Biochemist: The target is a TfoX N-terminal domain-containing protein from unclassified Acidobacteriota: MRRKPRRTSRSLASSGGFETFVLDQLSDLGDVVARKMFGGVGLYCDGFFFGIIARDELYLKTDERTRAAFEAAGSSPFRPFPDRPGTMQYYRVPLDVLESAPELVRWARAAVEVAKRAK

The starting nanobody, numbered sequentially, is: QVQLQESGGGLVMTGGSLRLSCAVSGRNTGNLDMAWFRQAPGKEREFVSGMSAILDYTYSADSVKDRFTISRDKTKNTVYLQMNSLKPEDTAVYYCAARRGGDSFNLEEPEDYDYWGQGTQVTVSS

A model of the two together, with the target as the first chain:
Amino acid sequence: MRRKPRRTSRSLASSGGFETFVLDQLSDLGDVVARKMFGGVGLYCDGFFFGIIARDELYLKTDERTRAAFEAAGSSPFRPFPDRPGTMQYYRVPLDVLESAPELVRWARAAVEVAKRAK
Amino acid sequence: QVQLQESGGGLVMTGGSLRLSCAVSGRNTGNLDMAWFRQAPGKEREFVSGMSAILDYTYSADSVKDRFTISRDKTKNTVYLQMNSLKPEDTAVYYCAARRGGDSFNLEEPEDYDYWGQGTQVTVSS
């Protein structure tokens, strides 16, 4: 039996309204595909995985070049399992960026470019 | 459709190091979660270390987390397990395993993996 510890990916669920809002805000990015995965929602653009929606938060893929802007805004990295360390290069989008479609598209486009460089 | 071949096992003294390799071949190998499992005589197969293809996320079992590191060379289509500070309790057959990415953050469940190598023996002597 796969008797599992108390932690579950179900805690990553988000409301349908939040997913719809994020996709609407990203309409100018291009053709964004959202898929149920990881207990939350994964986001692709041009076939590149660039973001995660979990617990009504949006997280974007980062690298050394882009991470500083997230950190300067006080954002924290995505942690699906609080009791397991792991290198996870996805950071929460600040509320003011999330609420501005032009800004969100700009940040998301950078995340898509990070995904392209990661190959 | 995916074949995995481990290599790099052998006999090593306590405190020594080995690097295991897992050559990946076949079709549609670009989006595979990869993991190492091991099985000692008389024991169940246990998770050692894993890597998510999509999230570029890795972690290792607590018993090895400061000593073993998983990595991938996409150019060579090869996954590695660097094993340092080896102990006799690390003696086991080590298996490389793969699954299509995007299924779960949890890399530890052997039943979630569809492709397996034949294993390579690691023996750590006193």

Structural biologist: Every structure here, and every gain, loss or unchanged result, is computed rather than measured.

Biochemist: The first candidate has alanine in place of Ser104, which grazes target Phe38, and valine in place of Asn106, which rests on target Phe81. Does predicted binding survive intact?

Structural biologist: No, it weakens, and no reliable pose emerges. Both substitutions remove polar groups, but either could be responsible.

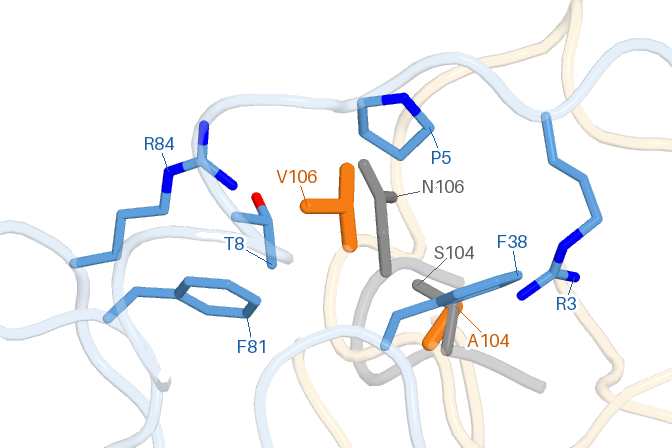
Valine replacing Asn106 and alanine replacing Ser104 near target Phe38 and Phe81, with old side chains gray, new ones orange and target residues blue. Only one of the repeated predictions is pictured each time, with dashes for its possible hydrogen bonds; the text goes by what most predictions agree on, which may be fewer bonds.

Biochemist: Binder Tyr59 hydrogen-bonds to target Arg84, while Glu108 and Glu109 form salt bridges with target Arg84 and Lys4. Is complex formation favoured by lysine, aspartate and tryptophan in their respective places?

Structural biologist: Disfavoured, in the prediction, with no dependable pose. Adding positive charge and removing an acid probably suits these basic partners poorly.

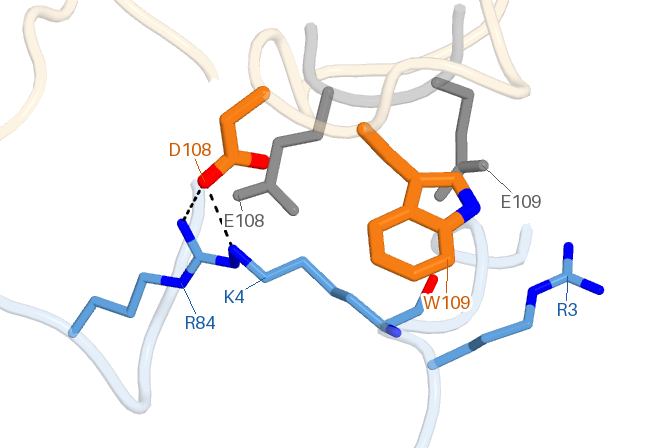
Tryptophan replacing Glu109 and aspartate replacing Glu108, with target Arg3, Lys4 and Arg84.

Biochemist: Take threonine in place of Asn28, glutamate in place of Asp56 and phenylalanine in place of Asp103. Asn28 has no steady contact, Asp56 brushes target Lys61 and Thr87, and Asp103 brushes target Phe38. Does predicted affinity improve?

Structural biologist: No, it drops. The binder's placement becomes uncertain, and those faint original contacts don't explain why.

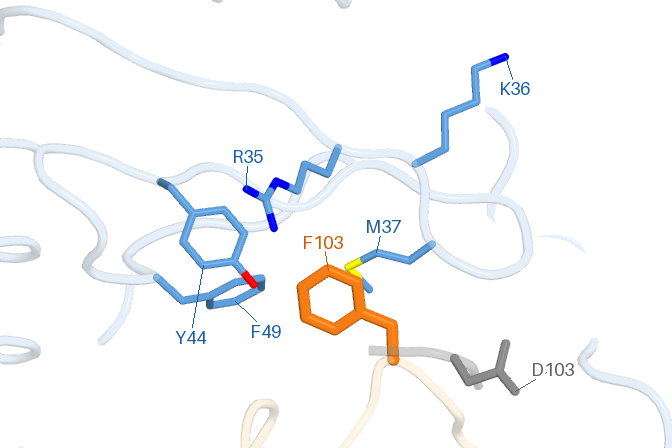
Phenylalanine replacing Asp103, with target Met37, Tyr44 and Phe49.

Biochemist: Binder Phe105 nestles among target Leu12, Phe38, Phe78, Pro80, Phe81 and Met88. Would alanine there, with asparagine in place of Asp56, be expected to mature affinity?

Structural biologist: No, it erodes predicted affinity, leaving no convincing pose. A methyl group presumably cannot fill that hydrophobic pocket, though the lost charge may matter too.

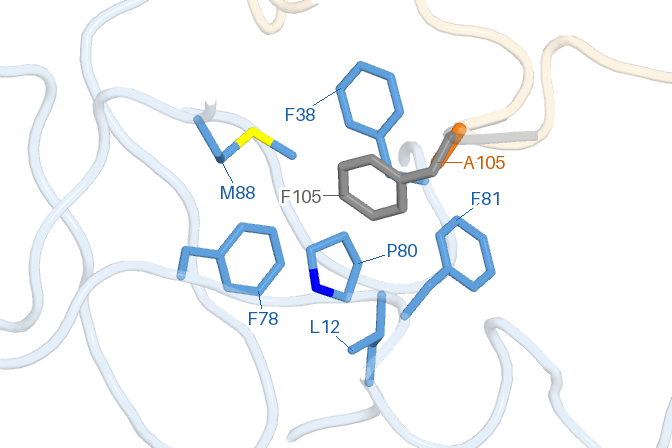
Alanine replacing Phe105, overlaid on the parent's pose, with target Leu12, Phe38, Phe78 and Phe81.

Biochemist: Would tyrosine in place of that same Phe105 strengthen the grip, alongside glycine in place of Ser104 and aspartate in place of the noncontacting Glu111?

Structural biologist: No, the modelled grip weakens, again without a trustworthy pose. The pocket may dislike a hydroxyl, or glycine may loosen CDR3.

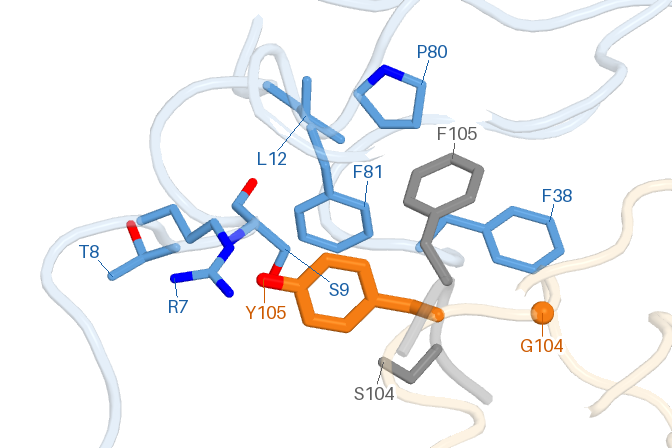
Tyrosine replacing Phe105 and glycine replacing Ser104, overlaid on the parent's pose, with target Leu12, Phe38 and Phe81.

Biochemist: In CDR2, Ile54 lies against target Phe38 and Phe49. Does proline there, with glutamate in place of Asn106 beside target Phe81, make a better or worse binder?

Structural biologist: A better binder, by prediction, and this becomes the parent sequence. Pro54 keeps both aromatic partners and adds target Met37, while Glu106 forms salt bridges with target Arg7 and Arg84. Binder Leu55 and Tyr57 also gain packing. Loop stiffening and charge pairing could both contribute.

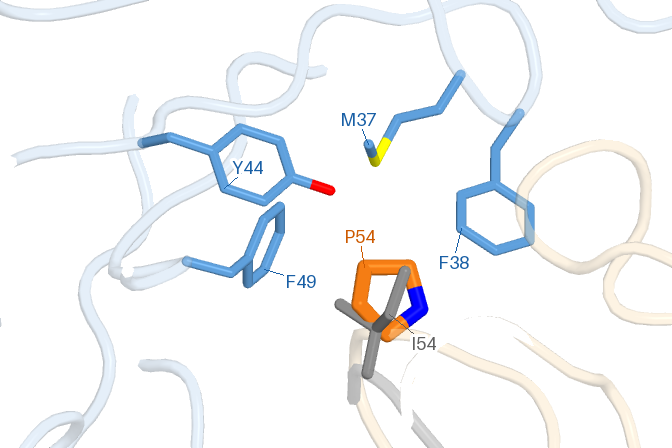
Proline replacing Ile54, with target Met37, Phe38, Tyr44 and Phe49.

Biochemist: Does binding survive isoleucine in place of Pro54 and glycine in place of Glu106, given those contacts, plus isoleucine in place of Thr58, which hydrogen-bonds to target Thr87?

Structural biologist: No, predicted binding weakens sharply, with no credible pose. Losing the proline and salt bridges together is a plausible cause, though position 58 may contribute.

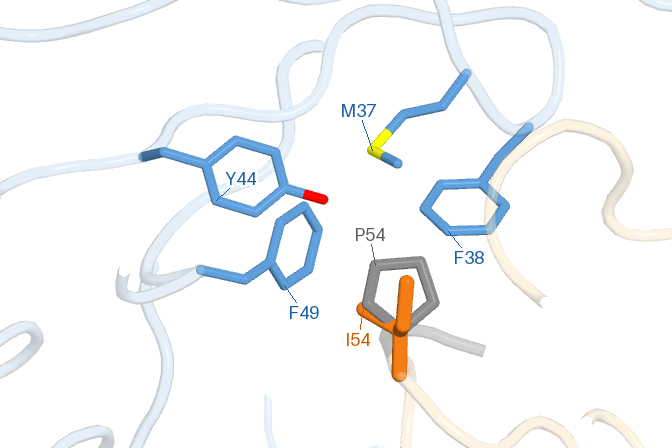
Isoleucine replacing Pro54, with target Met37, Phe38, Tyr44 and Phe49.

Biochemist: Binder Leu55 contacts target Phe38, Phe49, Ile52, Phe78, Met88 and Tyr90. Is the complex favoured by alanine there, threonine in place of the noncontacting Ser52, and glutamate in place of Asp56, which skims target Thr87?

Structural biologist: Favoured, computationally, so all three enter the parent sequence. Ala55 retains Phe38, Phe49 and Ile52, and Thr52 meets Phe38. Glu56 gains a salt bridge with target Lys61 and a hydrogen bond to Tyr90. Glutamate here featured in an earlier setback, so its longer reach may help only with suitable neighbours.

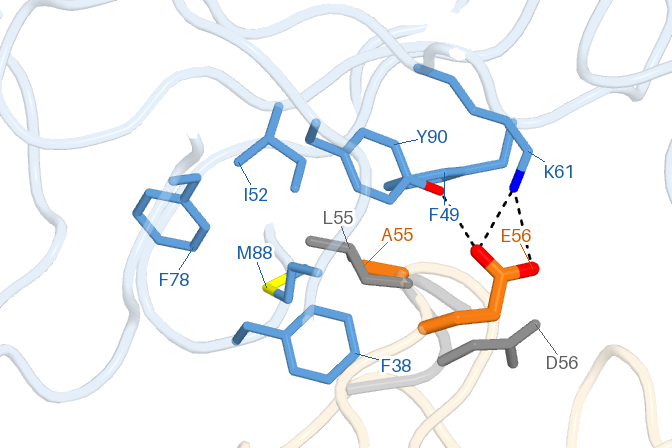
Alanine replacing Leu55 and glutamate replacing Asp56, with target Phe38, Phe49, Ile52, Lys61 and Tyr90.

Biochemist: Binder Thr52 leans on target Phe38, Ser104 grazes it, and Glu111 grazes target Arg3. Do valine, threonine and tyrosine in their respective places improve affinity?

Structural biologist: No, predicted affinity drops. Val52 keeps Phe38, Thr104 meets target Arg6, Tyr111 stays marginal, and binder Glu108 pairs with target Arg84. However, Ala55 loses target Phe49, hinting that CDR2 sits less snugly.

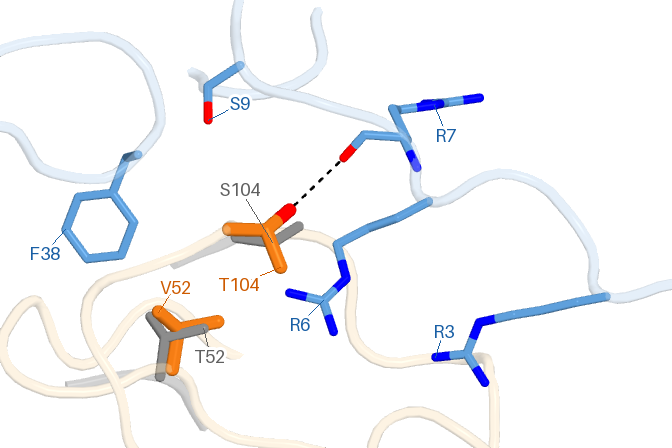
Threonine replacing Ser104 and valine replacing Thr52, with target Arg6 and Phe38.

Biochemist: Glu106 now touches target Phe81 and pairs with Arg84. Would tyrosine there, with alanine in place of the peripheral Glu111, mature affinity?

Structural biologist: No, computed affinity erodes. Tyr106 gives up both partners for target Arg7, and Ala111 has no steady contact. Binder Glu108 picks up Arg84, apparently without making up for the lost acids.

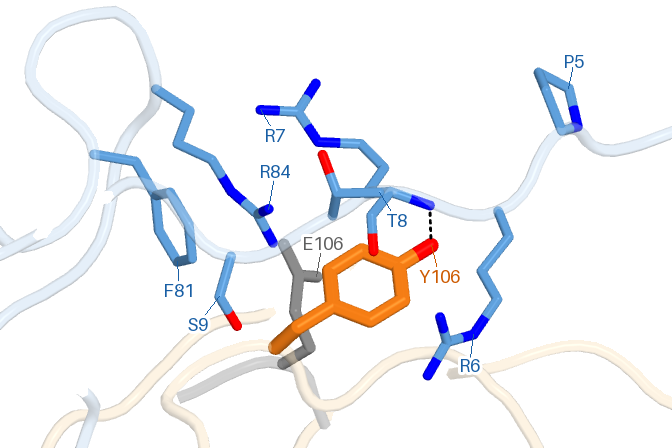
Tyrosine replacing Glu106, with target Arg7, Phe81 and Arg84.

Biochemist: Binder Tyr57 covers target Pro80, Phe81, Gly86 and Met88, and Gly102 shares a backbone hydrogen bond with target Phe38. Would valine and threonine in their respective places strengthen the grip?

Structural biologist: No, the predicted grip is far weaker, and no clear pose remains. Valine probably covers too little surface, and threonine may hinder the backbone's close approach.

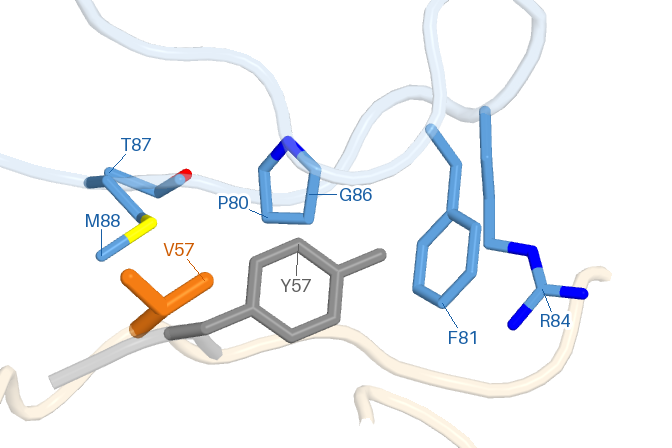
Valine replacing Tyr57, overlaid on the parent's pose, with target Pro80, Phe81, Gly86 and Met88.

Biochemist: Better or worse with lysine in place of that Tyr57, glutamine in place of Glu56, which engages target Lys61 and Tyr90, and tyrosine in place of Asp103, which skims target Phe38 and Gly39?

Structural biologist: A much worse binder is predicted, with no settled pose. Glutamine cannot form the salt bridge, and lysine brings charge to a largely nonpolar patch, so both are suspects.

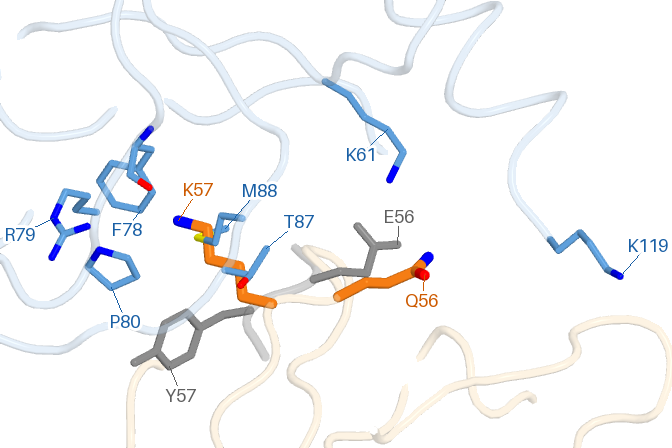
Lysine replacing Tyr57 and glutamine replacing Glu56, overlaid on the parent's pose, with target Lys61, Pro80 and Met88.

Biochemist: Does binding survive glutamine in place of Glu56 when paired with threonine in place of the pocket-filling Phe105?

Structural biologist: No, it weakens greatly in the prediction, and the placement is unreliable. Small, polar threonine probably leaves the pocket underfilled, compounding the lost charge pair.

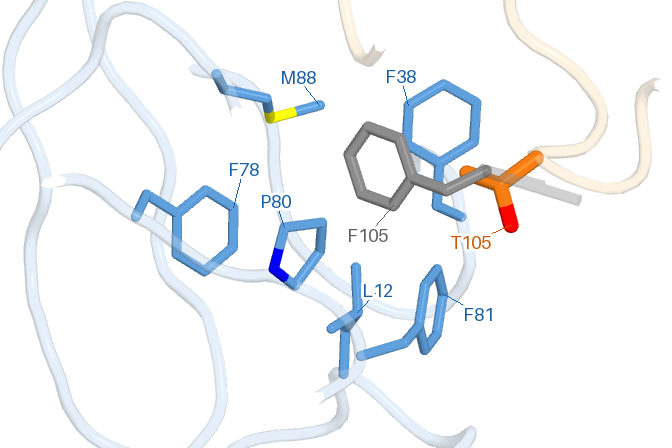
Threonine replacing Phe105, with target Leu12, Phe38, Phe78, Pro80, Phe81 and Met88.

Biochemist: Is the complex favoured by threonine in place of Asn28, still without steady contact, and leucine in place of Thr58, whose backbone bonds to target Thr87?

Structural biologist: Favoured, in the modelling, and this becomes the parent sequence. Leu58 preserves the backbone bond, Thr28 makes no lasting contact, and binder Phe105 additionally reaches target Thr8. The substituted residues' contacts don't explain the gain.

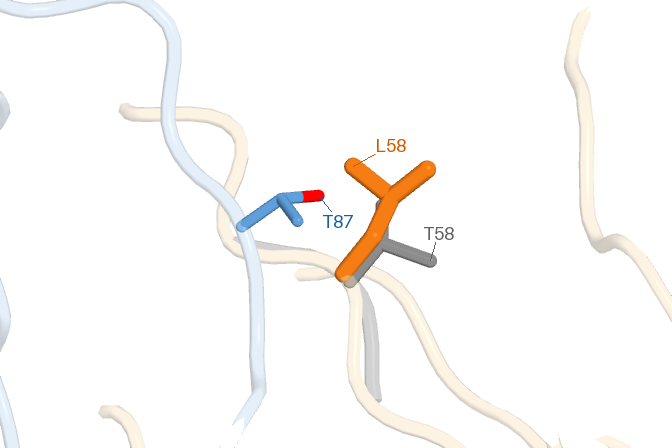
Leucine replacing Thr58, with target Thr87.

Biochemist: Binder Ala55 sits against target Phe38, Phe49, Ile52 and Tyr90. Does serine there, with serine in place of the lightly touching Asp103, improve affinity?

Structural biologist: No, predicted affinity drops. Ser55 loses Ile52 and Tyr90, Pro54 loses Phe38, and Glu56 loses its bond to Tyr90. Ser103 stays marginal, though Glu108 pairs with target Arg84. A hydroxyl seems ill suited to the hydrophobic patch around position 55.

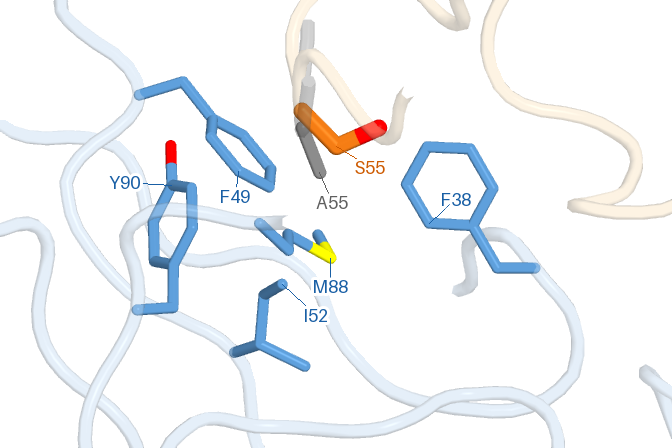
Serine replacing Ala55, with target Phe38, Phe49, Ile52 and Tyr90.

Biochemist: Binder Pro54 contacts target Met37, Phe38 and Phe49, and its backbone now bonds to Tyr90. Would isoleucine there mature affinity, with arginine in place of Gly102, the backbone partner of Phe38?

Structural biologist: No, modelled affinity erodes severely. Ile54 keeps the packing, but both hydrogen bonds disappear, and Ala55 loses target Phe38, Ile52 and Tyr90. Binder Lys65 and Asp103 gain contacts with target Pro85 and Met37, respectively. The bulkier residues probably displace the loops.

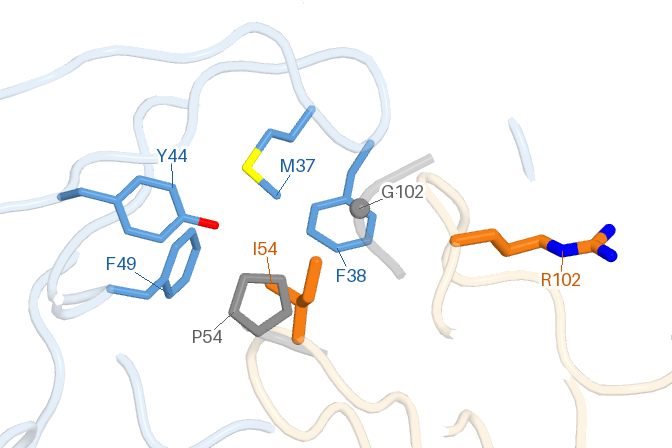
Isoleucine replacing Pro54 and arginine replacing Gly102, with target Met37, Phe38 and Phe49.

Biochemist: Would alanine in place of that Pro54 strengthen the grip, with lysine in place of Tyr57, which covers target Pro80, Phe81, Gly86 and Met88?

Structural biologist: No, the expected grip weakens drastically, without a reliable pose. Both rings are gone, probably costing loop rigidity and nonpolar packing together.

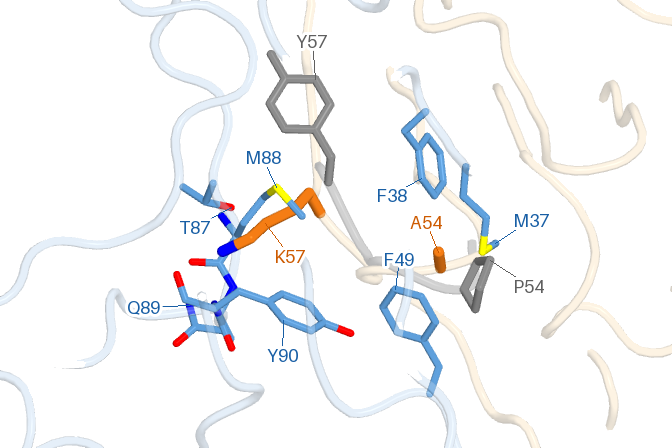
Lysine replacing Tyr57 and alanine replacing Pro54, overlaid on the parent's pose, with target Met37, Phe38, Phe49 and Met88.

Biochemist: Better or worse with leucine in place of Gly102, bonded to target Phe38, and tryptophan in place of Asp103, which skims target Phe38 and Gly39?

Structural biologist: Far worse, by prediction. Trp103 reaches target Met37 and Gly40, but Leu102 loses the backbone bond. Pro54 and Ala55 both lose Phe38, and Ala55 also loses Ile52. As with threonine and arginine, a side chain at 102 may prevent close approach.

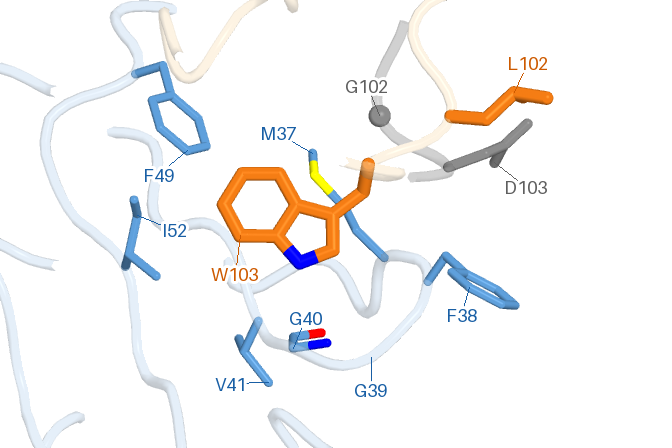
Tryptophan replacing Asp103 and leucine replacing Gly102, with target Met37, Phe38 and Gly40.

Biochemist: Which candidate is best overall?

Structural biologist: The one carrying Thr28, Thr52, Pro54, Ala55, Glu56, Leu58 and Glu106. It has a confidently modelled interface and is predicted to bind far better than the starting nanobody: QVQLQESGGGLVMTGGSLRLSCAVSGRTTGNLDMAWFRQAPGKEREFVSGMTAPAEYLYSADSVKDRFTISRDKTKNTVYLQMNSLKPEDTAVYYCAARRGGDSFELEEPEDYDYWGQGTQVTVSS

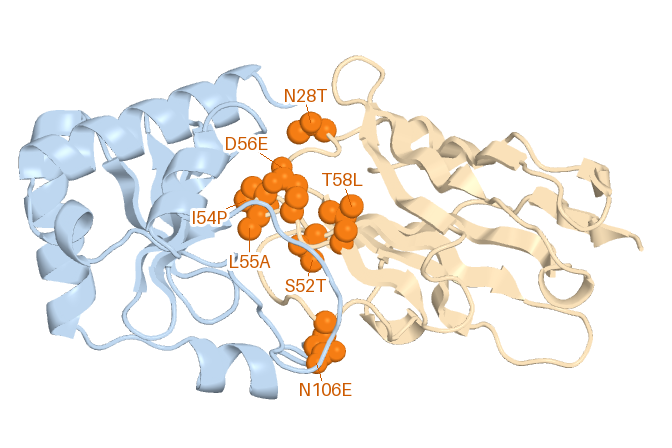
The final complex, with the target pale blue, the binder pale orange and side chains that differ from the start as orange spheres.

Biochemist: What does this target want from a binder?

Structural biologist: Substitutions always come in groups here, so individual roles are inferred. The predictions favour compact, nonpolar Pro54 and Ala55 against target Phe38 and Phe49, with Thr52 alongside. They favour aromatic Tyr57 over target Pro80, Phe81 and Met88, and Phe105 in the hydrophobic pocket. Around that core, they favour acids facing basic target residues: Glu56 with Lys61, Glu106 with Arg84, and Glu109 and Asp112 near Lys4. Backbone bonds from binder positions 54, 58 and 102 to target Tyr90, Thr87 and Phe38 complete the fit.

They disfavour any side chain tried at 102, aromatic bulk at 103, a hydroxyl at 55, replacing the rings at 54, 57 or 105, and neutralising the acids at 56 or 106.